The target is a putative Se/S carrier protein-like domain from a bacterium of the Terrabacteria group. The binder, an antibody Fv, meets it along a strand, a neighbouring helix and several loops. All structures and outcomes here are computed, with each edit judged from a predicted complex rather than an experiment.

Target sequence: MRAKRPTLVITFPTTTAALSWERQCMERKVPGRLIPVPVTITADCGLAWAMPLAERGRLSEMDGPYSALFEMEL

Starting heavy and light chains: VH: QVQLVQSGAEVKKPGSSVKVSCKASGGSIRDYVISWVRQAPGQGLEWMGWIISYYEAANYAQKFQGRVIITADESSNTAYMELNSLKSEDTAVYYCAKEITSYLGRMLVIEPNALDIWGQGTMVTVSS VL: DIVLTQTPLSLPVSLGDQASISCRSSQSLLFNGVDNLLHWYLQKPGQSPKLLIYKASNRFSGVPDRFSGSGSGTDFTLKISRVEAEDLGVYFCSQNKYLNRATFGAGTKLELK

Computed backbone of the complex, before any changes:
């Protein structure tokens, strides 16, 4: 199993918002992936975006609603 | 005690740009969500966007996307809002304000909350 | 965007009256099953807005207990049990259920008859 890494986790109001976010990241080559929302987080949508915390400066490249930002080790 | 102090009033011509500053004291701007909100004369409040410098990220209301740039300088503890391609309808008082800051243990948590501290406002007048 | 509709837009009162201001949201403001992300601000003439009530019902520090907020989902109310002269001004509701999509109501002017 992989060692845990500093991760930025973004939660969304809807599945549509999460999928739109993923599409934007793919288009702009922003590293990350959709994951199930971690059990320690409560969110309205069951999908979250996980990306390396070191890449957090890329947040402003995407557009669309998101609910919360968490720093965690995953 | 946190305070936000903004730069002084400005008079601008259409097509120009304005950059308003928002200096924090009593706390570090690094951890704050700083929003910019404007109010045209006799009108209501309109959210423009926000920044949090810890996440190296700014976000903009769709109406202002492409015209507004929000930045922060941690060394001077100051946030900035620059609005480009000014029109007469951009005449307004511009406020900076911070959201209530939240932590989970030592971790900064960015979840939505109210604007607890407001700057005094900066009047920007756009006229020929 | 989430639209907030305030009623009334103007509320004339006598000092000592009870006042009630409504804010209706085009979408539920319930966040994560727990918090209603609806906030109330007062803007006195010539001043910046000041926070009164956050998350529907929580009085902010230093706000007198004659102010109360209630409601959930889409319907919210701010009440002032006995209006004082210092309460005159414009009341705004605001939501930020999405971090990057905040909006404000049009405002309610509380003024003397």
């Amino acid at each position: 199993m992989r060692a845990k890494r500093p991760t930025l986790v973004i939660t969304f109001p809807t599945t549509t918002a999460a999928l739109s976010w993923e599409r934007q990241c793919m288009e702009r080559k922003v590293p990350g992936r959709l994951i199930p929302v971690p059990v320690t987080i409560t969110a309205d949508c069951g999908l979250a975006w996980a990306m390396p915390l070191a890449e957090r400066g890329r947040l402003s490249e995407m557009d669309g609603p998101y609910s919360a930002l968490f720093e965690m080790e995953l | 005690q946190v305070q936000l102090v903004q730069s002084g009033a400005e008079v601008k011509k259409p097509g120009s740009s304005v950059k308003v500053s928002c200096k924090a004291s009593g706390g570090s701007i690094r951890d704050y969500v700083i929003s910019w909100v404007r109010q045209a004369p006799g009108q209501g409040l309109e959210w423009m966007g926000w920044i949090i410098s810890y996440y190296e990220a700014a976000n903009y209301a769709q109406k202002f996307q492409g015209r507004v740039i929000i930045t922060a300088d941690e060394s001077s503890n100051t946030a900035y809002m620059e609005l480009n391609s000014l029109k007469s309808e951009d005449t307004a008082v511009y406020y900076c304000a911070k959201e209530i800051t939240s932590y989970l243990g030592r971790m900064l948590v960015i979840e939505p909350n109210a604007l607890d501290i407001w700057g005094q406002g900066t009047m920007v007048t756009v006229s020929s | 965007d989430i639209v907030l509709t305030q009623t009334p837009l103007s509320l004339p009162v006598s000092l000592g009256d009870q006042a009630s201001i409504s804010c209706r949201s085009s979408q539920s403001l319930l966040f994560n099953g727990v918090d209603n992300l609806l906030h109330w601000y007062l803007q006195k003439p010539g001043q910046s807005p000041k926070l009164l009530i956050y998350k529907a019902s929580n009085r902010f520090s230093g706000v007198p207990d004659r102010f109360s907020g209630s409601g959930s989902g889409t319907d919210f109310t701010l009440k002032i049990s006995r209006v004082e002269a210092e309460d005159l001004g414009v009341y705004f509701c605001s939501q930020n259920k999405y971090l990057n999509r905040a909006t404000f109501g049009a405002g309610t002017k509380l003024e003397l008859k």

Numbering runs sequentially along each chain. Antibody residues are marked heavy or light, and unmarked numbered residues belong to the target. Each design is compared with the parent sequence, the best so far.

## Heavy position 99

Heavy Glu99, in CDR-H3, has no steady contact with the target. Can changing it to Leu matter?

Result: The design ranks higher and becomes the parent sequence. Leu makes no steady contact either, while heavy Tyr54 loses its hydrogen bonds to Arg56 and Glu71. The contacts do not explain the gain, which may come indirectly through the loop's shape.

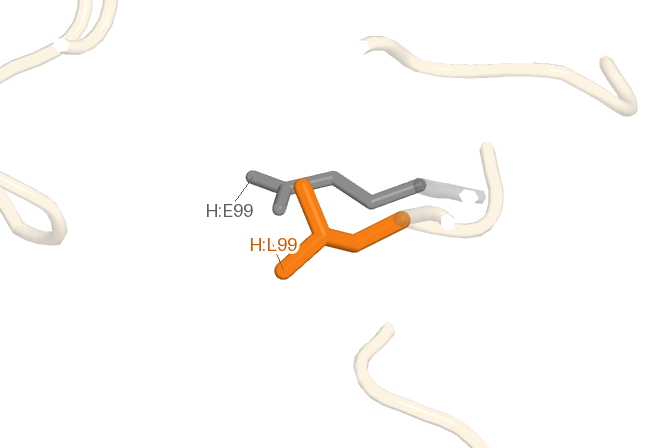
Heavy Glu99 to Leu, with the old side chain gray, the new one orange, and no target residue (blue in the close-ups) near enough to draw. The close-ups each come from a single predicted structure, whose polar contacts are dashed; the text counts only contacts that most of the models share.

## Light position 100

Light Asn100, in CDR-L3, lies against Tyr66 and hydrogen-bonds to the backbone of Gly64 and Tyr66. What does light Asn100 to Gln do?

Result: The edit is predicted to be neutral and is not kept. The longer amide makes the same contacts, which may be why, although some neighbouring polar contacts disappear.

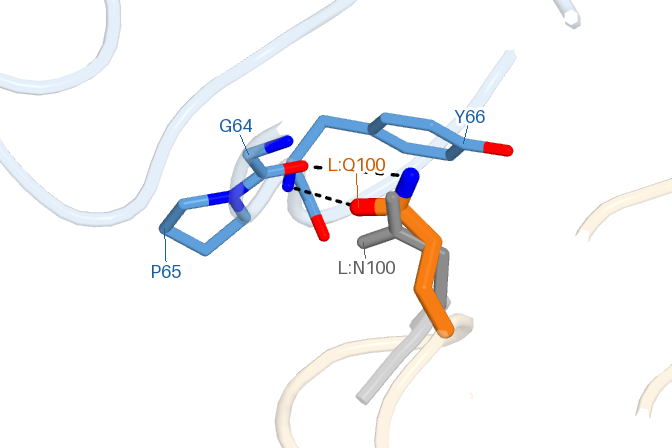
Light Asn100 to Gln, beside Gly64, Pro65 and Tyr66.

## Heavy position 54

Heavy Tyr54, in CDR-H2, rests against Arg56. What happens with heavy Tyr54 to Arg?

Result: The modelled interface improves greatly, and the edit joins the parent sequence. The new Arg only grazes Arg56 and Glu71, and heavy Arg30 now sits near the like-charged Arg56. Longer-range attraction to Glu71 might help, but the contacts offer no clear explanation.

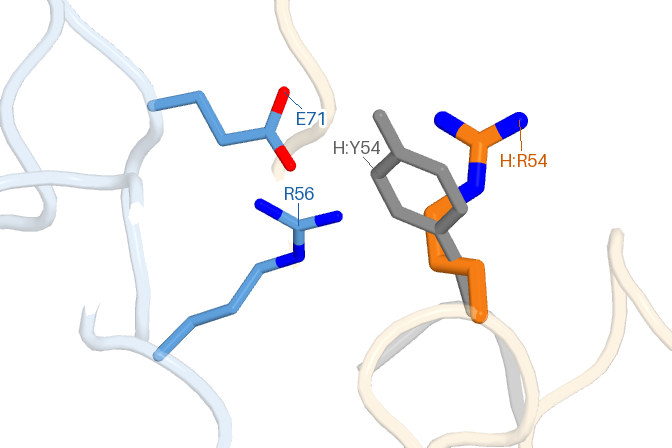
Heavy Tyr54 to Arg, near Arg56 and Glu71.

## Light position 99

Light Leu99, in CDR-L3, touches Tyr66 and Ser67 and shares a backbone hydrogen bond with Tyr66. How does light Leu99 to Phe fare?

Result: It is predicted to bind far worse, so Leu stays. Phe keeps its contacts with Tyr66 but loses Ser67, and heavy Glu111 leaves Phe70. The rigid ring is probably too bulky here.

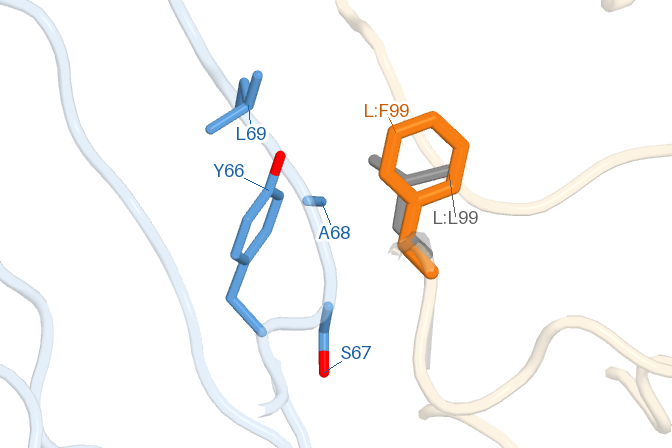
Light Leu99 to Phe, along Tyr66 to Leu69.

## Heavy position 58

Heavy Ala58, in CDR-H2, just brushes Ser60. What follows from heavy Ala58 to Gln?

Result: The design ranks lower and is dropped. Gln reaches Ser60 no better than Ala does, so the contacts leave the decline unexplained.

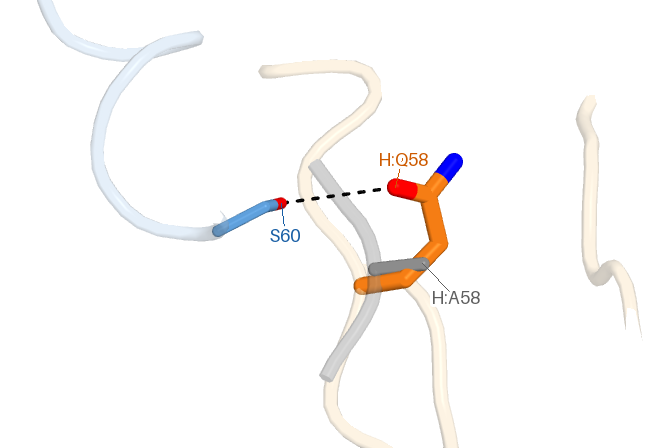
Heavy Ala58 to Gln, near Ser60.

## Heavy position 108

Heavy Leu108, in CDR-H3, leans on Glu71 and hydrogen-bonds to it through its own backbone. Does heavy Leu108 to Asn make a difference?

Result: Predicted binding is about the same, and the parent sequence stands. Asn also touches and hydrogen-bonds to Glu71. The bond between the two backbones survives, and probably matters more than the side chain.

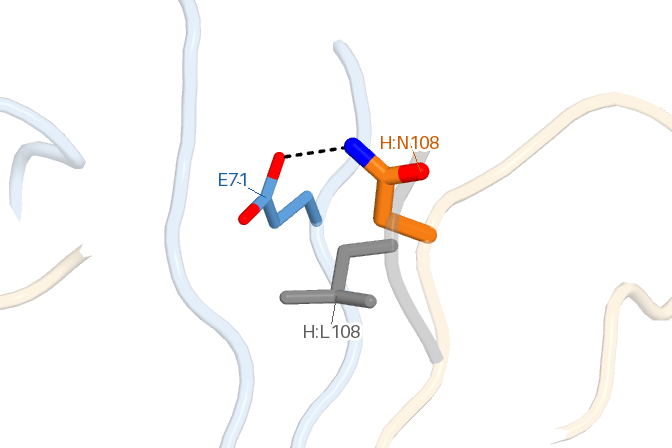
Heavy Leu108 to Asn, beside Glu71.

## Heavy position 107

Heavy Met107, in CDR-H3, lies across Glu71 and Glu73. What is the effect of heavy Met107 to Ile?

Result: The edit is predicted to diminish binding, so Met remains. Ile contacts Phe70 and Met72 instead, and heavy Glu111 loses Phe70. Those partners are more hydrophobic, but a short, branched side chain apparently fits this strand less well than flexible Met.

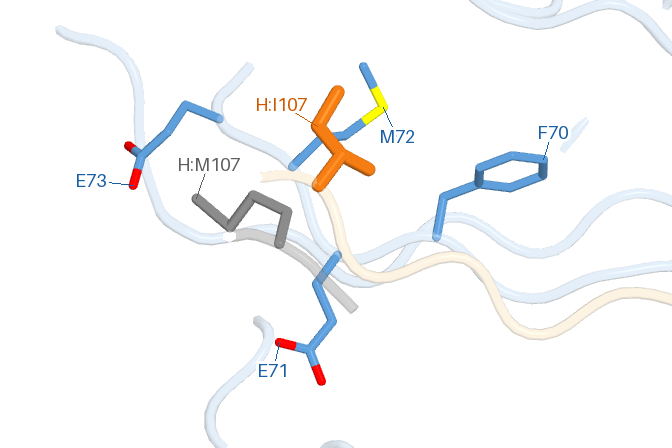
Heavy Met107 to Ile, along Phe70 to Glu73.

## Light position 31

Light Phe31, in CDR-L1, makes glancing contact with Asp44 and Ser67. What comes of light Phe31 to Val?

Result: The design ranks level with the parent sequence and is set aside. Val only skims Asp44. The ring seems to contribute little, as its marginal contacts suggest.

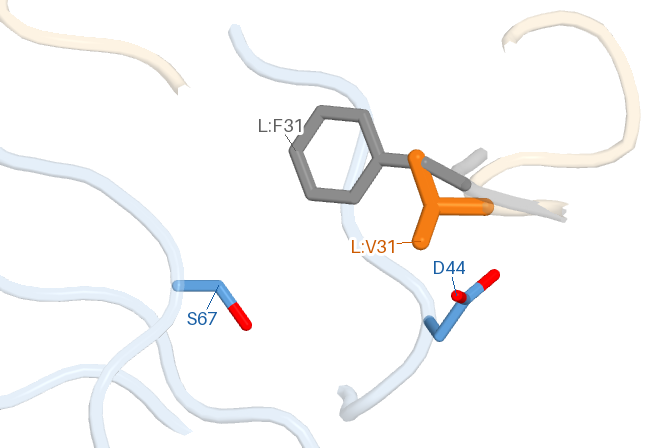
Light Phe31 to Val, near Asp44 and Ser67.

## Heavy position 55

Heavy Tyr55, in CDR-H2, nestles against Leu8, Arg56, Leu59 and Glu71, and hydrogen-bonds to Glu71. How does the site take heavy Tyr55 to Asp?

Result: The modelled interface deteriorates sharply, and Tyr is retained. Asp forms a salt bridge with Arg56, but loses both target leucines and puts a negative charge near Glu71. Even with heavy Arg54 now pairing with Glu71, ion pairs seem unable to replace the ring's packing.

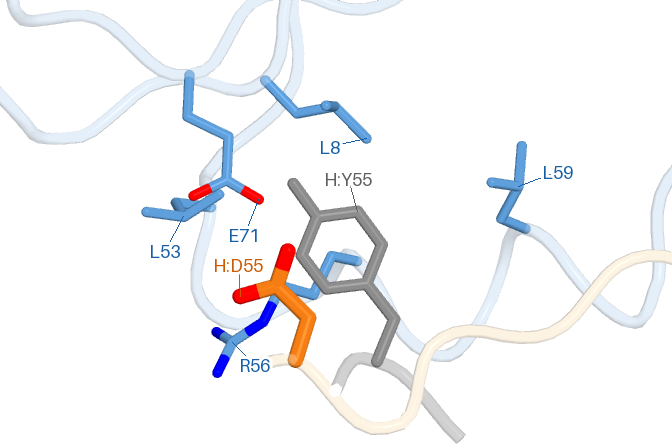
Heavy Tyr55 to Asp, among Leu8, Arg56, Leu59 and Glu71.

## Heavy position 59

Heavy Asn59, in CDR-H2, hydrogen-bonds to Tyr66 and to the backbone of the target's Leu59. What does heavy Asn59 to Leu bring?

Result: This edit is predicted to be strongly deleterious and is discarded. Leu touches Tyr66, while heavy Trp50 and light Asn100 each lose a contact with that residue. Leu resembles Asn in size but cannot hydrogen-bond through its side chain, probably leaving target backbone unsatisfied.

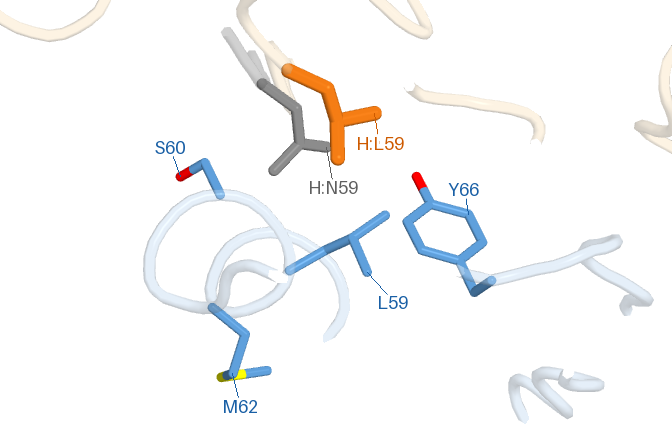
Heavy Asn59 to Leu, near the target's Leu59, Met62 and Tyr66.

## Heavy position 112

Heavy Pro112, in CDR-H3, sits against Ser67. Where does heavy Pro112 to Gln leave the design?

Result: Its rank hardly moves, and Pro stays. Gln keeps the contact and adds a hydrogen bond to the Ser67 backbone, while heavy Glu111 loses Ala68. The gain and loss may cancel.

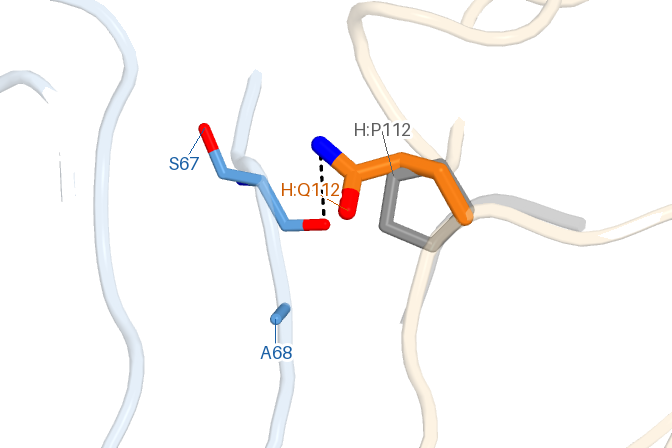
Heavy Pro112 to Gln, beside Ser67 and Ala68.

## Light position 100 again

Light Asn100 still touches Tyr66 and bonds to the backbone of Gly64 and Tyr66. What about light Asn100 to Pro?

Result: The edit is predicted to boost binding greatly and enters the parent sequence. Pro scarcely touches either residue, and heavy Trp50 and heavy Asn59 lose their contacts with Tyr66, so the contacts do not account for the gain. Pro restricts backbone rotation and may hold CDR-L3 in a favourable shape.

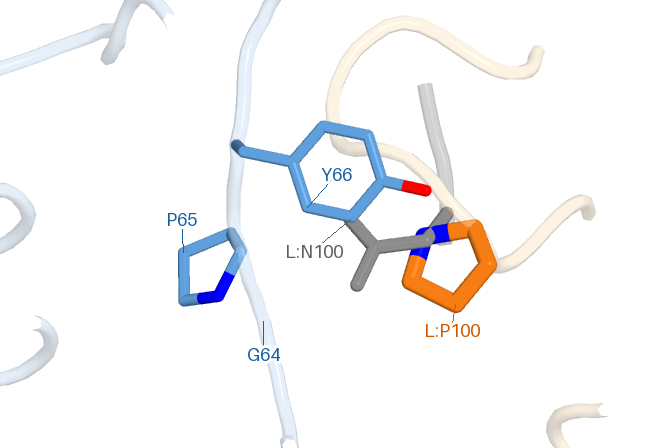
Light Asn100 to Pro, beside Gly64, Pro65 and Tyr66.

## Heavy position 110

Heavy Ile110, in CDR-H3, presses on Leu69, and their backbones share a hydrogen bond. How does heavy Ile110 to Leu compare?

Result: The modelled interface is about as good, and the parent sequence is unchanged. Leu preserves both interactions, suggesting that either hydrophobic isomer can cover Leu69.

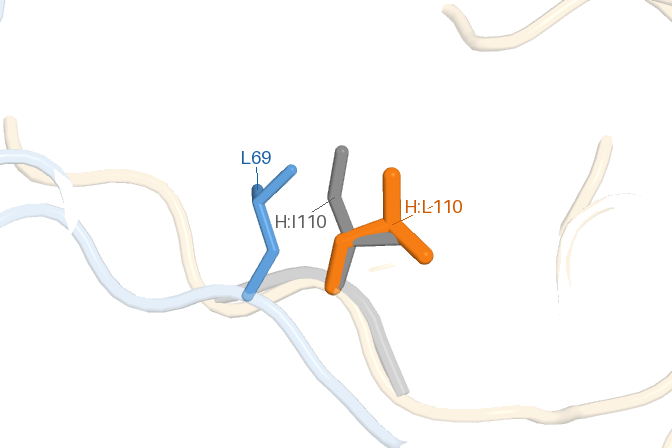
Heavy Ile110 to Leu, against Leu69.

## Heavy position 111

Heavy Glu111, in CDR-H3, rests on Ala68 and Phe70. What happens with heavy Glu111 to Ala?

Result: The change is predicted to be neutral and is not carried forward. Ala barely reaches Ser67 and Ala68, but heavy Met107 picks up Phe70, perhaps compensating. The negative charge appears dispensable.

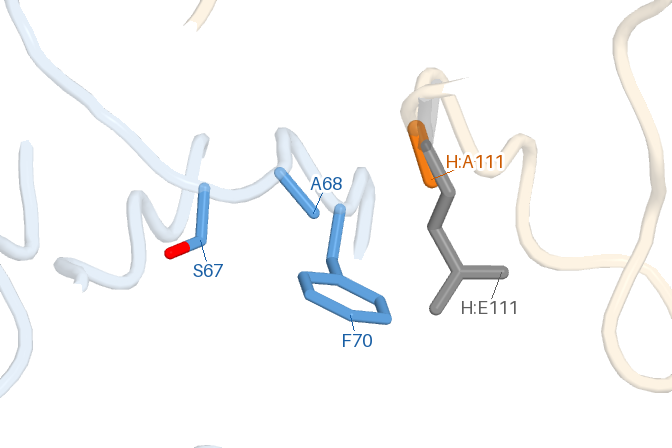
Heavy Glu111 to Ala, near Ser67, Ala68 and Phe70.

## Light position 98

Light Tyr98, in CDR-L3, lies against Pro13 and Pro65. What does light Tyr98 to Leu do?

Result: The design ranks about the same, so Tyr remains. Leu touches both prolines too, which suggests that they need nonpolar cover but not necessarily an aromatic ring.

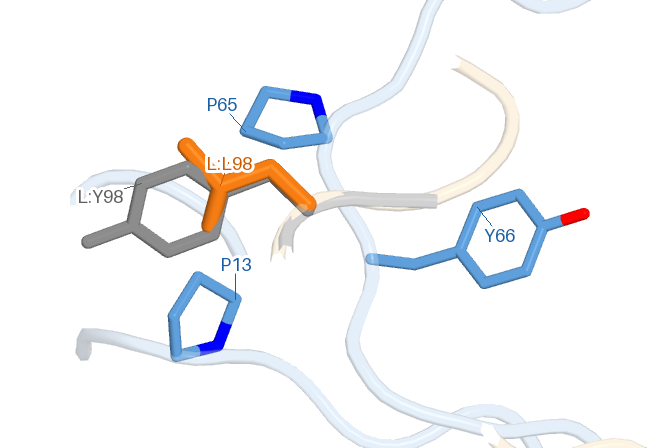
Light Tyr98 to Leu, near Pro13, Pro65 and Tyr66.

## Light position 100 once more

Light Pro100 has only faint contact with Gly64 and Tyr66. How does light Pro100 to Ile turn out?

Result: The design is predicted to bind much worse, and Pro is kept. Ile settles against Tyr66, but light Leu99 loses its backbone hydrogen bond to that residue. With Asn, Gln and Ile all trailing Pro, loop shape likely counts for more here than direct contact.

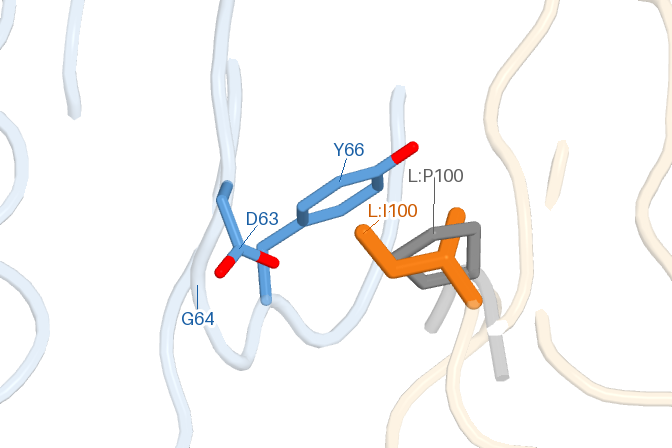
Light Pro100 to Ile, near Asp63, Gly64 and Tyr66.

## Heavy position 55 again

Heavy Tyr55 still contacts Leu8, Arg56 and Leu59, and both touches and hydrogen-bonds to Glu71. What follows from heavy Tyr55 to Arg?

Result: The design ranks far lower and is dropped. Its modelled position is too uncertain for contacts to be read. Since both charges fare badly, this partly hydrophobic patch probably prefers an uncharged ring.

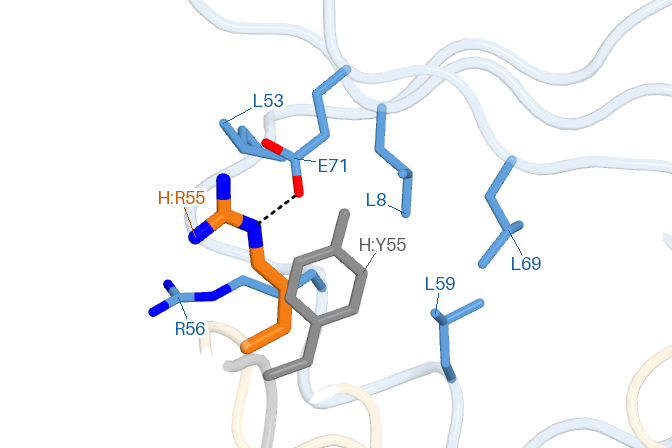
Heavy Tyr55 to Arg, with Leu8, Arg56, Leu59 and Glu71.

## Light position 32

Light Asn32, in CDR-L1, touches Thr42 and Ala43 and hydrogen-bonds to the backbone of Thr42 and Asp44. What is the effect of light Asn32 to Leu?

Result: Predicted binding diminishes greatly, so Asn stays. Leu makes no steady contact with the target. The amide presumably anchors this target loop through backbone groups that a hydrocarbon side chain cannot satisfy.

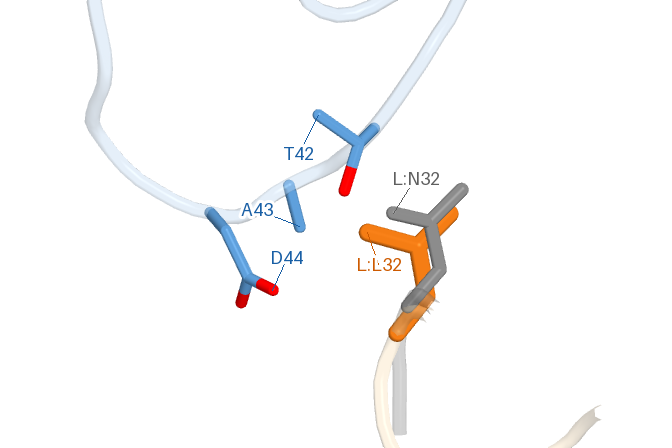
Light Asn32 to Leu, near Thr42, Ala43 and Asp44.

## The best design

The best design combines heavy Glu99 to Leu, heavy Tyr54 to Arg and light Asn100 to Pro. It ranks far higher than the start, and its interface is predicted with confidence.

Final heavy and light chains: VH: QVQLVQSGAEVKKPGSSVKVSCKASGGSIRDYVISWVRQAPGQGLEWMGWIISRYEAANYAQKFQGRVIITADESSNTAYMELNSLKSEDTAVYYCAKLITSYLGRMLVIEPNALDIWGQGTMVTVSS VL: DIVLTQTPLSLPVSLGDQASISCRSSQSLLFNGVDNLLHWYLQKPGQSPKLLIYKASNRFSGVPDRFSGSGSGTDFTLKISRVEAEDLGVYFCSQNKYLPRATFGAGTKLELK

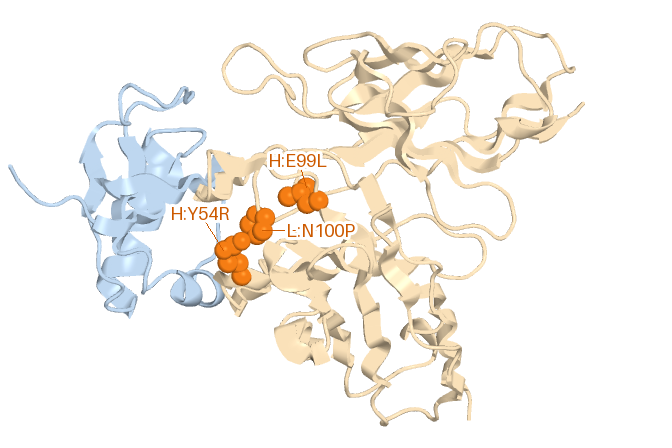
The final complex, with the target pale blue, the binder pale orange and the changed side chains as orange spheres.

## What this target wants

The predictions favor backbone hydrogen bonds from heavy 108 to Glu71, heavy 110 to Leu69 and light 99 to Tyr66. Around these, they favor Tyr at heavy 55 against Leu8, Arg56, Leu59 and Glu71, flexible Met at heavy 107, and Leu at light 99. Small amides at heavy 59 and light 32 serve the target's available backbone groups.

They also favor Leu at heavy 99, Arg at heavy 54 and Pro at light 100, although these make little or no direct contact. Heavy 108, 110, 111 and 112 and light 31 and 98 each tolerate the one substitution tried.

The predictions argue against a charge at heavy 55, Leu in place of either anchoring Asn, Phe at light 99, Gln at heavy 58, and Ile at heavy 107 or light 100.